A tryptophan on a helix is the landmark of this site on an archaeal DUF4258 domain-containing protein. The binder is a nanobody, numbered sequentially along its chain rather than by an antibody scheme. All structures and effects on binding here are computed, not measured.

Target: MVVEGHLIKKKMKINDFLDYVKNYDNDSIECTKHTFFRFSDKQINDWMNCEKVKTYIKGNIPLFIGEQNNGCYAVFYQFEQKKAIKIIVDVKPEKIKIVTLYVVDKKSIPKKIK

Starting nanobody: QVKLEESGGGLVQAGGSLRLSCAASGRTFSISMRGWFRQTPGKERELVAAIFLYSPVTHYADSVKGRFTISRDNAKSTVYLQMNSLKPEDTAVYYCAALSLSEGKTYWGPGTQVTVSS

Predicted starting complex, target first:
């Protein structure tokens, strides 16, 4: 089993996550230099940037949210018919960091975690 | 693949309105976003408006906020751009586009000219 120490240990309630994001202003949500590493620069520049991802998170309802063993949250959104976008966020009292995002199969969304 | 077909461009006076349409056909199951870009000669293509297919979230360029509205009709696989209060600086070739992030690919329409005269 190759796991980056990022196993999802428990489910987070969707409303709890939405409340966290609602309480942070736009300047308190940040991207890192690694947020978009899984995509080509041209694809990101043509369609999306950090500000658009912030708007996406604030205006969208996840399919599932899980707390990873490293304390970050894996947030899954319906993105394409058979795919989800998985966004890893680190939530701290004063800010949220959007650590990375990438496309996954919807079948990879955990089903057994309560 | 995905084929995009545009309509609705043309000549209009400043302050007027136009509605652009873009129908998609083909293998659209991998599409995540639809949008409109525009380009003037000598400049890079810019995103005007975008809409996610599985989310209510939309994006607009600052220069068009409050004047342009993107919408979709999923039954017709069609995206619209309602352009109100047009200005001469809105003159450009407008391209509809569809993003498949999982494929890392943008599909483009052939483009339609919008000309706004004073």
């Amino acid at each position: 089993m190759v796991v980056e120490g990022h196993l999802i240990k428990k489910k987070m309630k969707i409303n709890d996550f939405l409340d966290y994001v609602k309480n942070y202003d736009n300047d308190s949500i940040e991207c890192t230099k690694h947020t978009f590493f899984r995509f080509s620069d041209k694809q990101i520049n043509d369609w999306m940037n950090c500000e658009k991802v912030k708007t996406y998170i604030k205006g969208n309802i996840p399919l599932f949210i899980g707390e990873q063993n490293n304390g970050c949250y894996a947030v899954f959104y319906q993105f394409e018919q058979k795919k989800a976008i998985k966004i890893i966020v680190d939530v701290k009292p004063e800010k949220i960091k959007i650590v990375t995002l990438y496309v996954v199969d919807k079948k990879s969304i955990p089903k057994k975690i309560k | 693949q995905v084929k995009l077909e545009e309509s609705g461009g043309g000549l209009v006076q400043a302050g007027g309105s136009l509605r652009l349409s873009c129908a998609a056909s083909g293998r659209t199951f991998s599409i995540s976003m639809r949008g409109w870009f525009r380009q003037t000669p000598g400049k890079e293509r810019e995103l005007v408006a975008a809409i996610f297919l599985y989310s209510p979230v939309t994006h607009y360029a600052d220069s068009v906020k409050g004047r342009f509205t993107i919408s979709r009709d999923n039954a017709k696989s069609t995206v619209y751009l309602q352009m109100n209060s047009l200005k001469p600086e809105d003159t450009a070739v407008y391209y509809c586009a569809a993003l498949s992030l999982s494929e890392g690919k943008t599909y483009w329409g052939p483009g339609t000219q919008v000309t706004v005269s004073s």

That tryptophan, the target's Trp47, starts out surrounded by the nanobody's Met33, Phe37, Ala50, Ala97, Leu99 and Thr106. All three binding loops, CDR1 to CDR3, also reach the target's stretch from Gln78 to Gln81. Each variant is built on the best design so far and compared with it.

## Variant 1: CDR2

Q: What does p.Phe52Tyr/p.Ser55Gly do?

A: Predicted binding is about the same, so the starting design stays. Tyr52 lies against the target's Tyr56 and Phe79 as phenylalanine did, and position 55 remains peripheral. Elsewhere, the nanobody's Arg45 gains a salt bridge to the target's Asp46, while its Gly104 loses a backbone hydrogen bond to the target's Gln43.

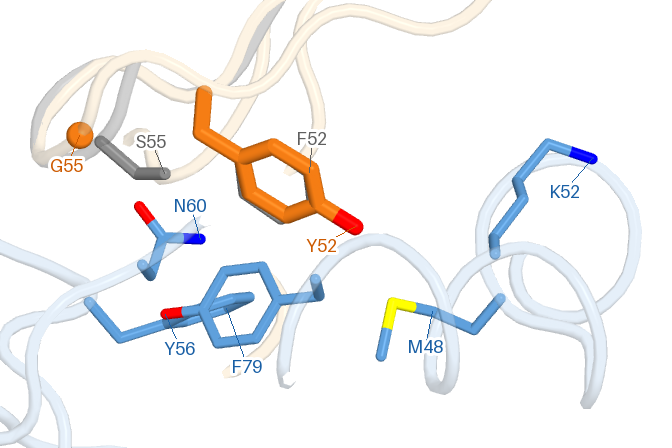
p.Phe52Tyr/p.Ser55Gly near the target's Tyr56, Asn60 and Phe79, with old side chains gray, new ones orange and target residues blue. Only one of the repeated predictions is pictured each time, with dashes for its possible hydrogen bonds; the text counts only contacts that most of the models share.

## Variant 2: CDR3

Q: How does p.Leu99Phe/p.Gly104Arg fare?

A: It is predicted to strengthen binding and becomes the best design so far. Phe99 keeps leucine's contact with the target's Trp47. Arg104 gives up glycine's bond to the target's Gln43, but lies along Arg38 and Phe39 and hydrogen-bonds to the Arg38 backbone. That longer reach may explain the gain, though neither substitution is tested alone.

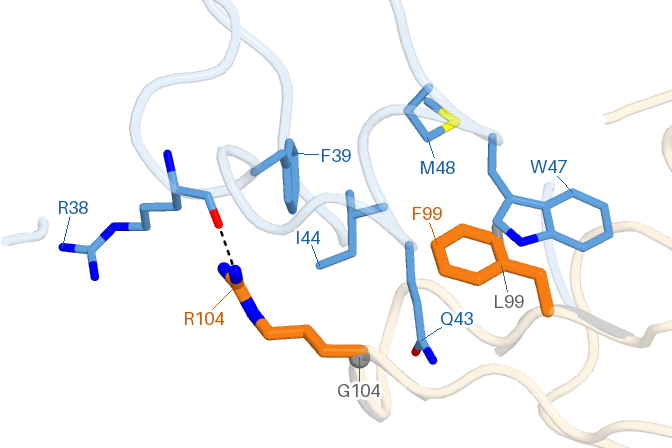
p.Leu99Phe/p.Gly104Arg near the target's Arg38, Phe39 and Trp47.

## Variant 3: CDR1 and CDR2

Q: What follows from p.Met33Tyr/p.Val57Lys?

A: The pair is predicted to weaken binding sharply, with no reliable model of the complex. Met33 had touched the target's Trp47, and Val57 its Thr55, Tyr56 and Gly59. A rigid ring or a long, charged chain could each crowd those surfaces.

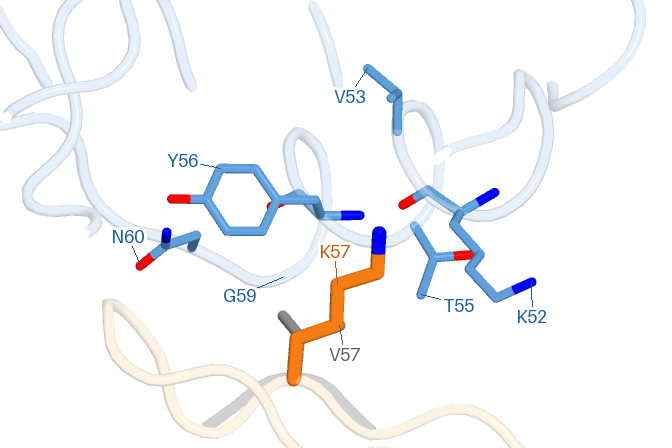
p.Val57Lys, laid onto the earlier design's pose, near the target's Thr55, Tyr56 and Gly59.

## Variant 4: Positions 52 and 58

Q: Does p.Phe52Tyr/p.Thr58Phe make a difference?

A: Predicted binding hardly moves, and neither substitution is kept. Tyr52 again meets the target's Tyr56 and Phe79, while position 58 makes no lasting contact with either side chain in place.

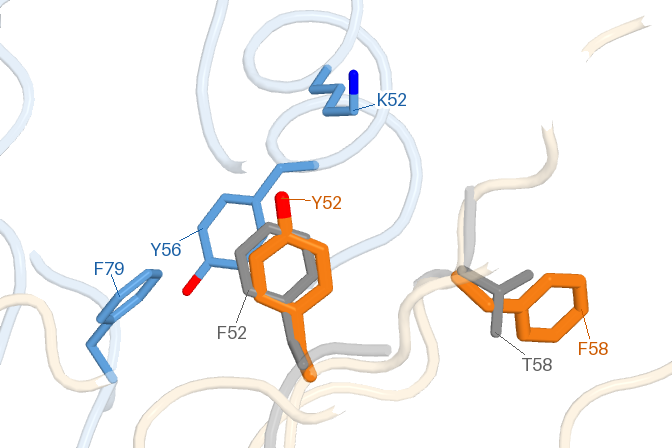
p.Phe52Tyr/p.Thr58Phe with the target's Lys52, Tyr56 and Phe79.

## Variant 5: Positions 33 and 104

Q: What about p.Met33Leu/p.Arg104Phe?

A: This is predicted to weaken binding greatly, and the nanobody's placement becomes uncertain. A phenylalanine side chain cannot donate a hydrogen bond to the backbone of the target's Arg38, and leucine brings a branch beside its Trp47. Either could contribute.

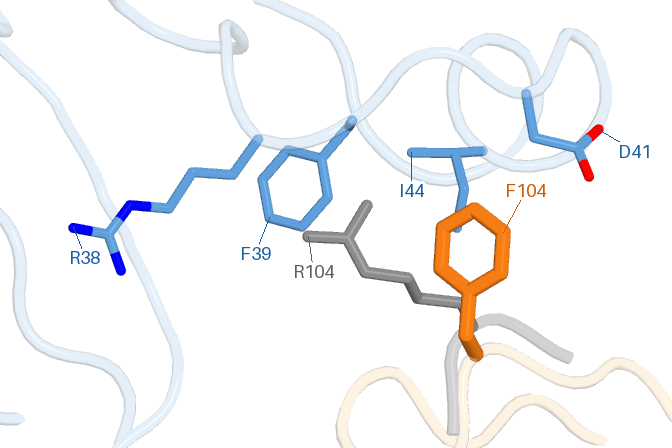
p.Arg104Phe near the target's Arg38, Phe39 and Asp41.

## Variant 6: Neighbors in CDR1

Q: How does the design respond to p.Arg34Lys/p.Gly35Pro?

A: Binding is predicted to weaken severely, and no dependable pose emerges. Both original residues only graze the target's Trp47, so lost contacts explain little. Proline restricts a backbone that glycine leaves free and may disturb the nanobody's own fold.

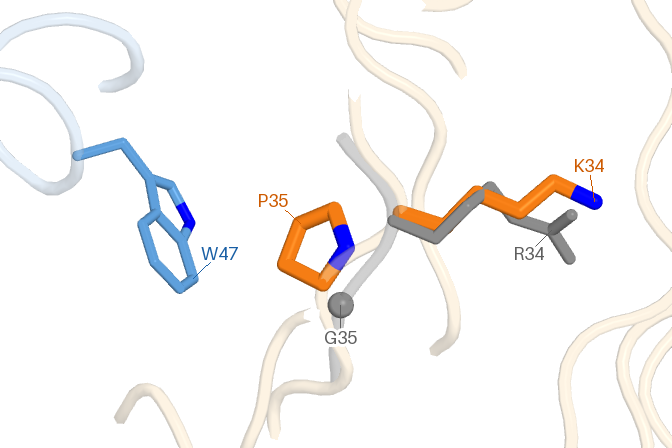
p.Arg34Lys/p.Gly35Pro beside the target's Trp47.

## Variant 7: Positions 30 and 97

Q: What is the effect of p.Ser30His/p.Ala97Leu?

A: It is predicted to weaken binding markedly, leaving the docking uncertain. Ser30 had only brushed the target's Glu80, whereas Ala97 sat directly against its Trp47. Leucine may take up room that the tryptophan needs, although histidine cannot be cleared.

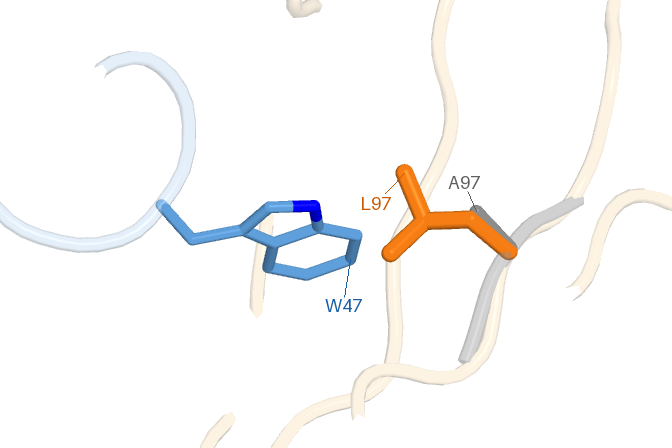
p.Ala97Leu, laid onto the earlier design's pose, beside the target's Trp47.

## Variant 8: Positions 29 and 33

Q: Where does p.Phe29Asn/p.Met33Leu lead?

A: It is predicted to weaken binding and is dropped. Asn29 keeps the contact and backbone hydrogen bond with the target's Gln81, and Leu33 still touches its Trp47, so the contacts do not explain the loss. Since Leu33 allows a pose here, Phe104 looks more suspect in variant 5.

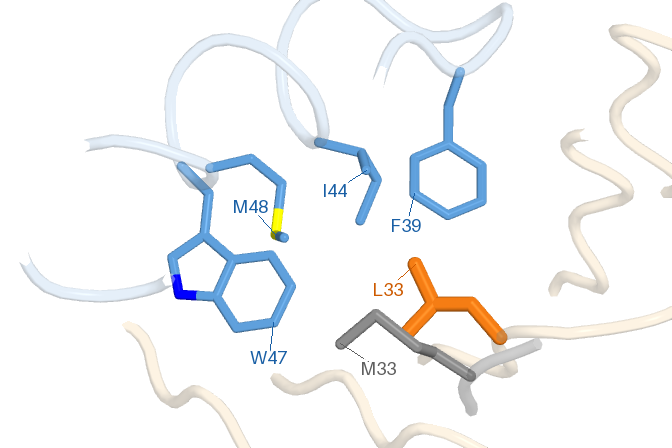
p.Met33Leu near the target's Ile44, Trp47 and Met48.

## Variant 9: Positions 34 and 104

Q: What happens with p.Arg34Met/p.Arg104Lys?

A: Predicted binding is essentially unchanged, and the best design so far stands. Met34 stays marginal to the target's Trp47. Lys104 preserves the hydrogen bond to the backbone of the target's Arg38 and shifts toward Gln43, suggesting that another long, positive donor can serve here.

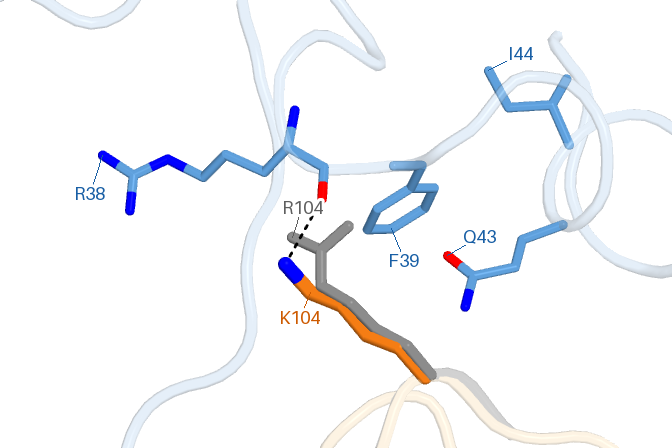
p.Arg104Lys near the target's Arg38, Phe39 and Gln43.

## Variant 10: Positions 52 and 99

Q: What does p.Phe52Tyr/p.Phe99Leu bring?

A: The combination is predicted to strengthen binding, and both substitutions carry forward. Tyr52 keeps the same partners, while the restored Leu99 touches the target's Ile44 as well as Trp47. The nanobody's Thr106 also gains a hydrogen bond to the backbone of the target's Gln43.

Tyr52 brought no gain in two earlier pairings, so leucine's fit is the likelier cause. That would also point to Arg104 as the useful half of variant 2.

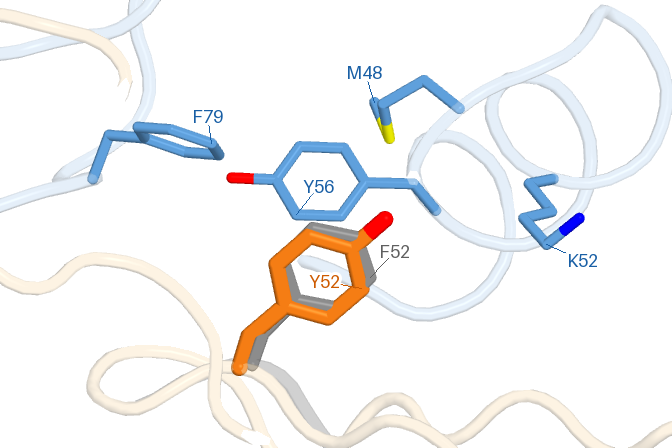
p.Phe52Tyr near the target's Tyr56 and Phe79.

## Variant 11: Positions 54 and 98

Q: How does p.Tyr54Leu/p.Ala98Asn compare?

A: It is predicted to weaken binding and is set aside. Tyr54 had covered the target's Gln78 through Gln81 and hydrogen-bonded to the Gln81 backbone, but leucine reaches only Gln78 and Glu80. Position 98 remains peripheral, so the missing ring and hydroxyl are the more plausible explanation.

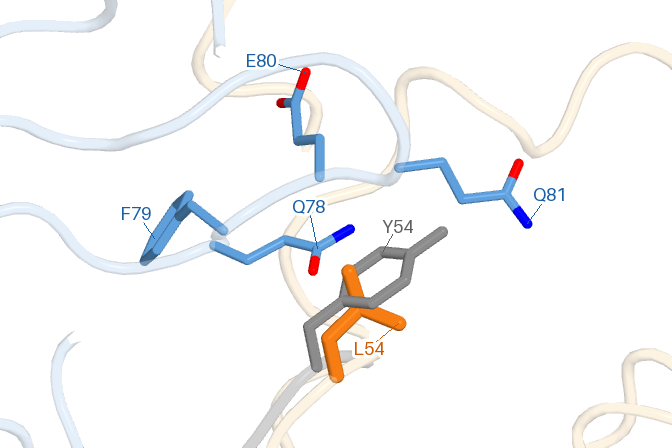
p.Tyr54Leu beside the target's Gln78, Phe79, Glu80 and Gln81.

## Variant 12: Positions 31 and 101

Q: What comes of p.Ile31Val/p.Leu101Arg?

A: Binding is predicted to weaken, so neither is kept. Position 31 has little contact before or after. Arg101 retains leucine's contacts with the target's Phe39, Ile44, Phe79 and Val103 and adds a salt bridge to Asp41, but the nanobody's Arg104 loses its bond to the target's Arg38. Placing a charge among hydrophobic residues may cost more than the salt bridge returns.

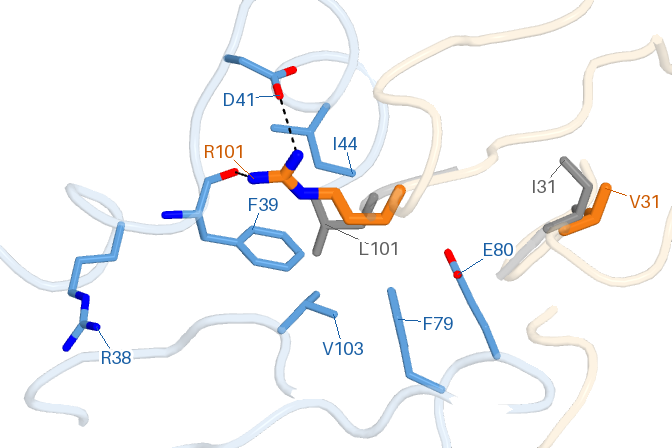
p.Ile31Val/p.Leu101Arg near the target's Phe39, Asp41 and Phe79.

## Variant 13: Positions 35 and 59

Q: What does p.Gly35Ile/p.His59Met change?

A: It is predicted to weaken binding drastically, with no trustworthy pose. His59 had rested against the target's Lys52 and Thr55, and Gly35 at the edge of its Trp47. As with proline earlier, there may be no room for a side chain at 35, though both variants carry a second substitution.

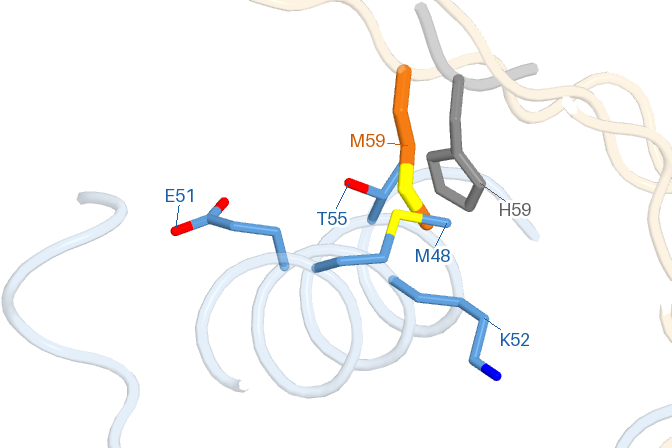
p.His59Met near the target's Lys52 and Thr55.

## Variant 14: Positions 29 and 32

Q: How does p.Phe29Tyr/p.Ser32Gln turn out?

A: The pair is predicted to weaken binding heavily, and the complex cannot be modelled with confidence. Phe29 had met the target's Gln81, and Ser32 its Phe79 and Glu80. Tyrosine adds only a hydroxyl, so crowding by the much longer glutamine seems more likely.

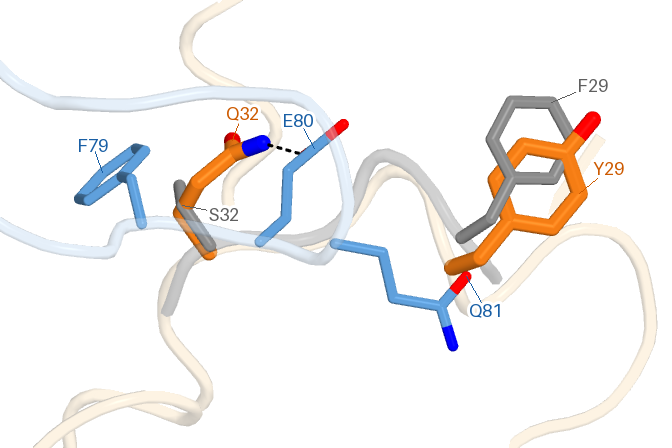
p.Phe29Tyr/p.Ser32Gln beside the target's Phe79, Glu80 and Gln81.

## Variant 15: Positions 54 and 99

Q: And p.Tyr54Phe/p.Leu99Pro?

A: These are predicted to weaken binding substantially. Phe54 still covers the target's Gln78 through Gln81 but has no hydroxyl for the Gln81 backbone. Pro99 loses contact with the target's Ile44, and the nanobody's Leu101 loses its backbone bond to the target's Glu80, hinting that proline reshapes CDR3.

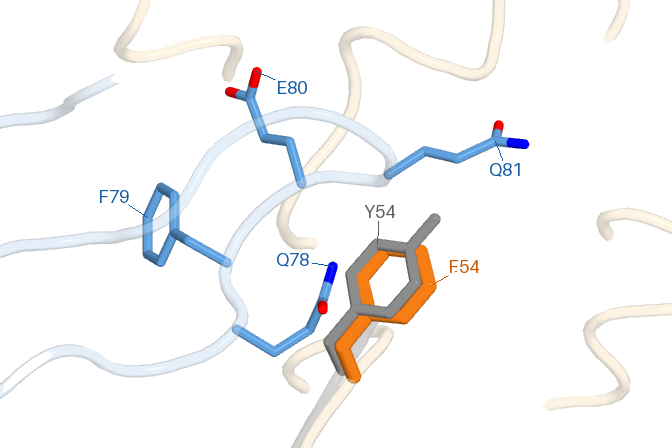
p.Tyr54Phe beside the target's Gln78, Phe79, Glu80 and Gln81.

## Variant 16: Positions 34 and 101

Q: What results from p.Arg34Met/p.Leu101Met?

A: This pair is predicted to strengthen binding and gives a new best design so far. Met34 only skims the target's Trp47. Met101 keeps leucine's contacts with the target's Phe39, Ile44, Phe79 and Val103, plus the backbone bond to Glu80. Flexible methionine may settle better into this hydrophobic patch, but the contacts show no clear cause, and Met34 may contribute.

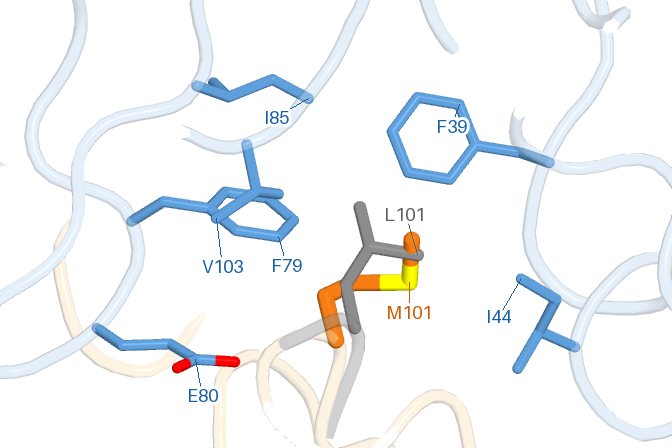
p.Leu101Met near the target's Phe39, Ile44, Phe79 and Val103.

## Variant 17: Positions 29 and 106

Q: Does p.Phe29Asp/p.Thr106Val shift anything?

A: Predicted binding stays about level, and the pair is not adopted. Asp29 holds the backbone bond to the target's Gln81, which needs no aromatic side chain. Val106 loses threonine's hydrogen bonds to the target's Gln43 and Trp47 but touches both, so similar shape may be enough.

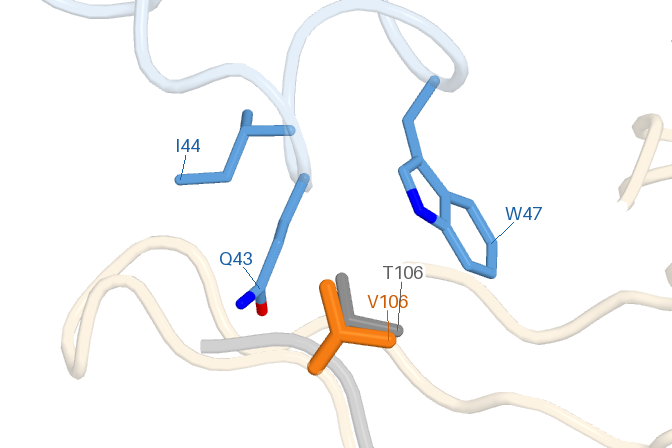
p.Thr106Val near the target's Gln43, Ile44 and Trp47.

## Variant 18: Two serines

Q: What does p.Ser32Phe/p.Ser102Asn do?

A: Binding is predicted to weaken steeply. Phe32 reaches the target's Met48, Tyr56 and Ile85, but Asn102 loses serine's hydrogen bonds to its Glu80. The nanobody's Tyr52 also parts from the target's Phe79, suggesting that added bulk displaces the surrounding interface.

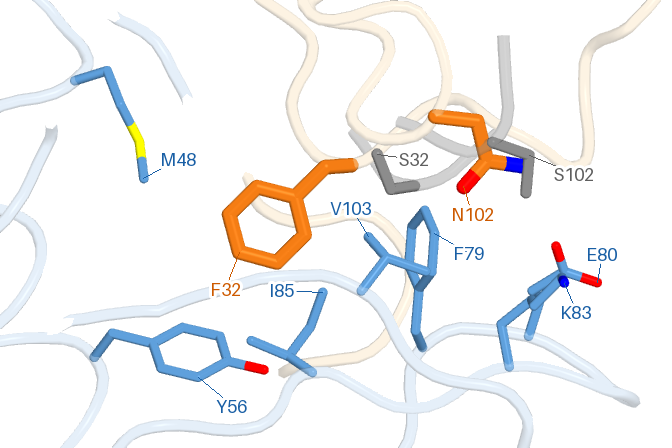
p.Ser32Phe/p.Ser102Asn near the target's Tyr56, Phe79 and Glu80.

## Variant 19: Positions 32 and 101

Q: How does p.Ser32Tyr/p.Met101Leu fare?

A: It is predicted to weaken binding profoundly, with no credible pose. Leu101 sat comfortably in earlier designs, so suspicion falls on Tyr32, which probably crowds the target's Phe79 and Glu80.

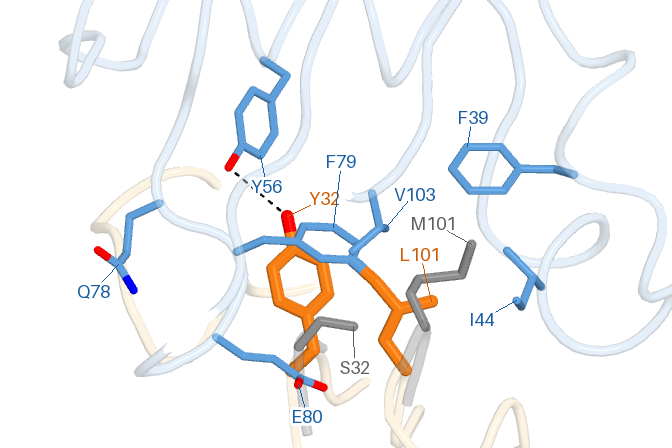
p.Ser32Tyr/p.Met101Leu near the target's Phe39, Phe79 and Glu80.

## What this target wants

The best design overall is variant 16, carrying p.Arg34Met/p.Phe52Tyr/p.Leu101Met/p.Gly104Arg. It is predicted to bind far more strongly than the starting nanobody, with a confidently modelled interface.

Final nanobody: QVKLEESGGGLVQAGGSLRLSCAASGRTFSISMMGWFRQTPGKERELVAAIYLYSPVTHYADSVKGRFTISRDNAKSTVYLQMNSLKPEDTAVYYCAALSMSERKTYWGPGTQVTVSS

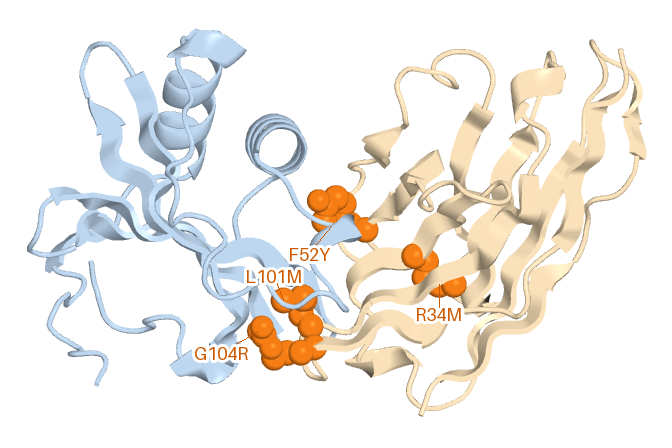
The final complex, with the target pale blue, the nanobody pale orange and side chains that differ from the start as orange spheres.

Because substitutions came in pairs, individual preferences are inferences. Around the target's Trp47, the predictions favor a close-fitting cradle of the nanobody's Met33, Phe37, Ala50, Ala97 and Leu99, with threonine or valine at 106. For the target's Phe39, Ile44, Phe79 and Val103, they favor a flexible hydrophobic residue at nanobody position 101. The backbone of the target's Arg38 suits arginine or lysine at 104.

Along the target's Gln78 to Gln81, the favored binder has Tyr54, a small Ser32, and hydrogen bonds from Ser102 and the backbones of 29 and 101. An aromatic ring at 52, with Val57 and His59, covers the helix bearing the target's Tyr56.

The predictions argue against bulk at nanobody positions 32, 35 and 97, proline at 35 or 99, and a positive charge at 101, even one that gains a salt bridge.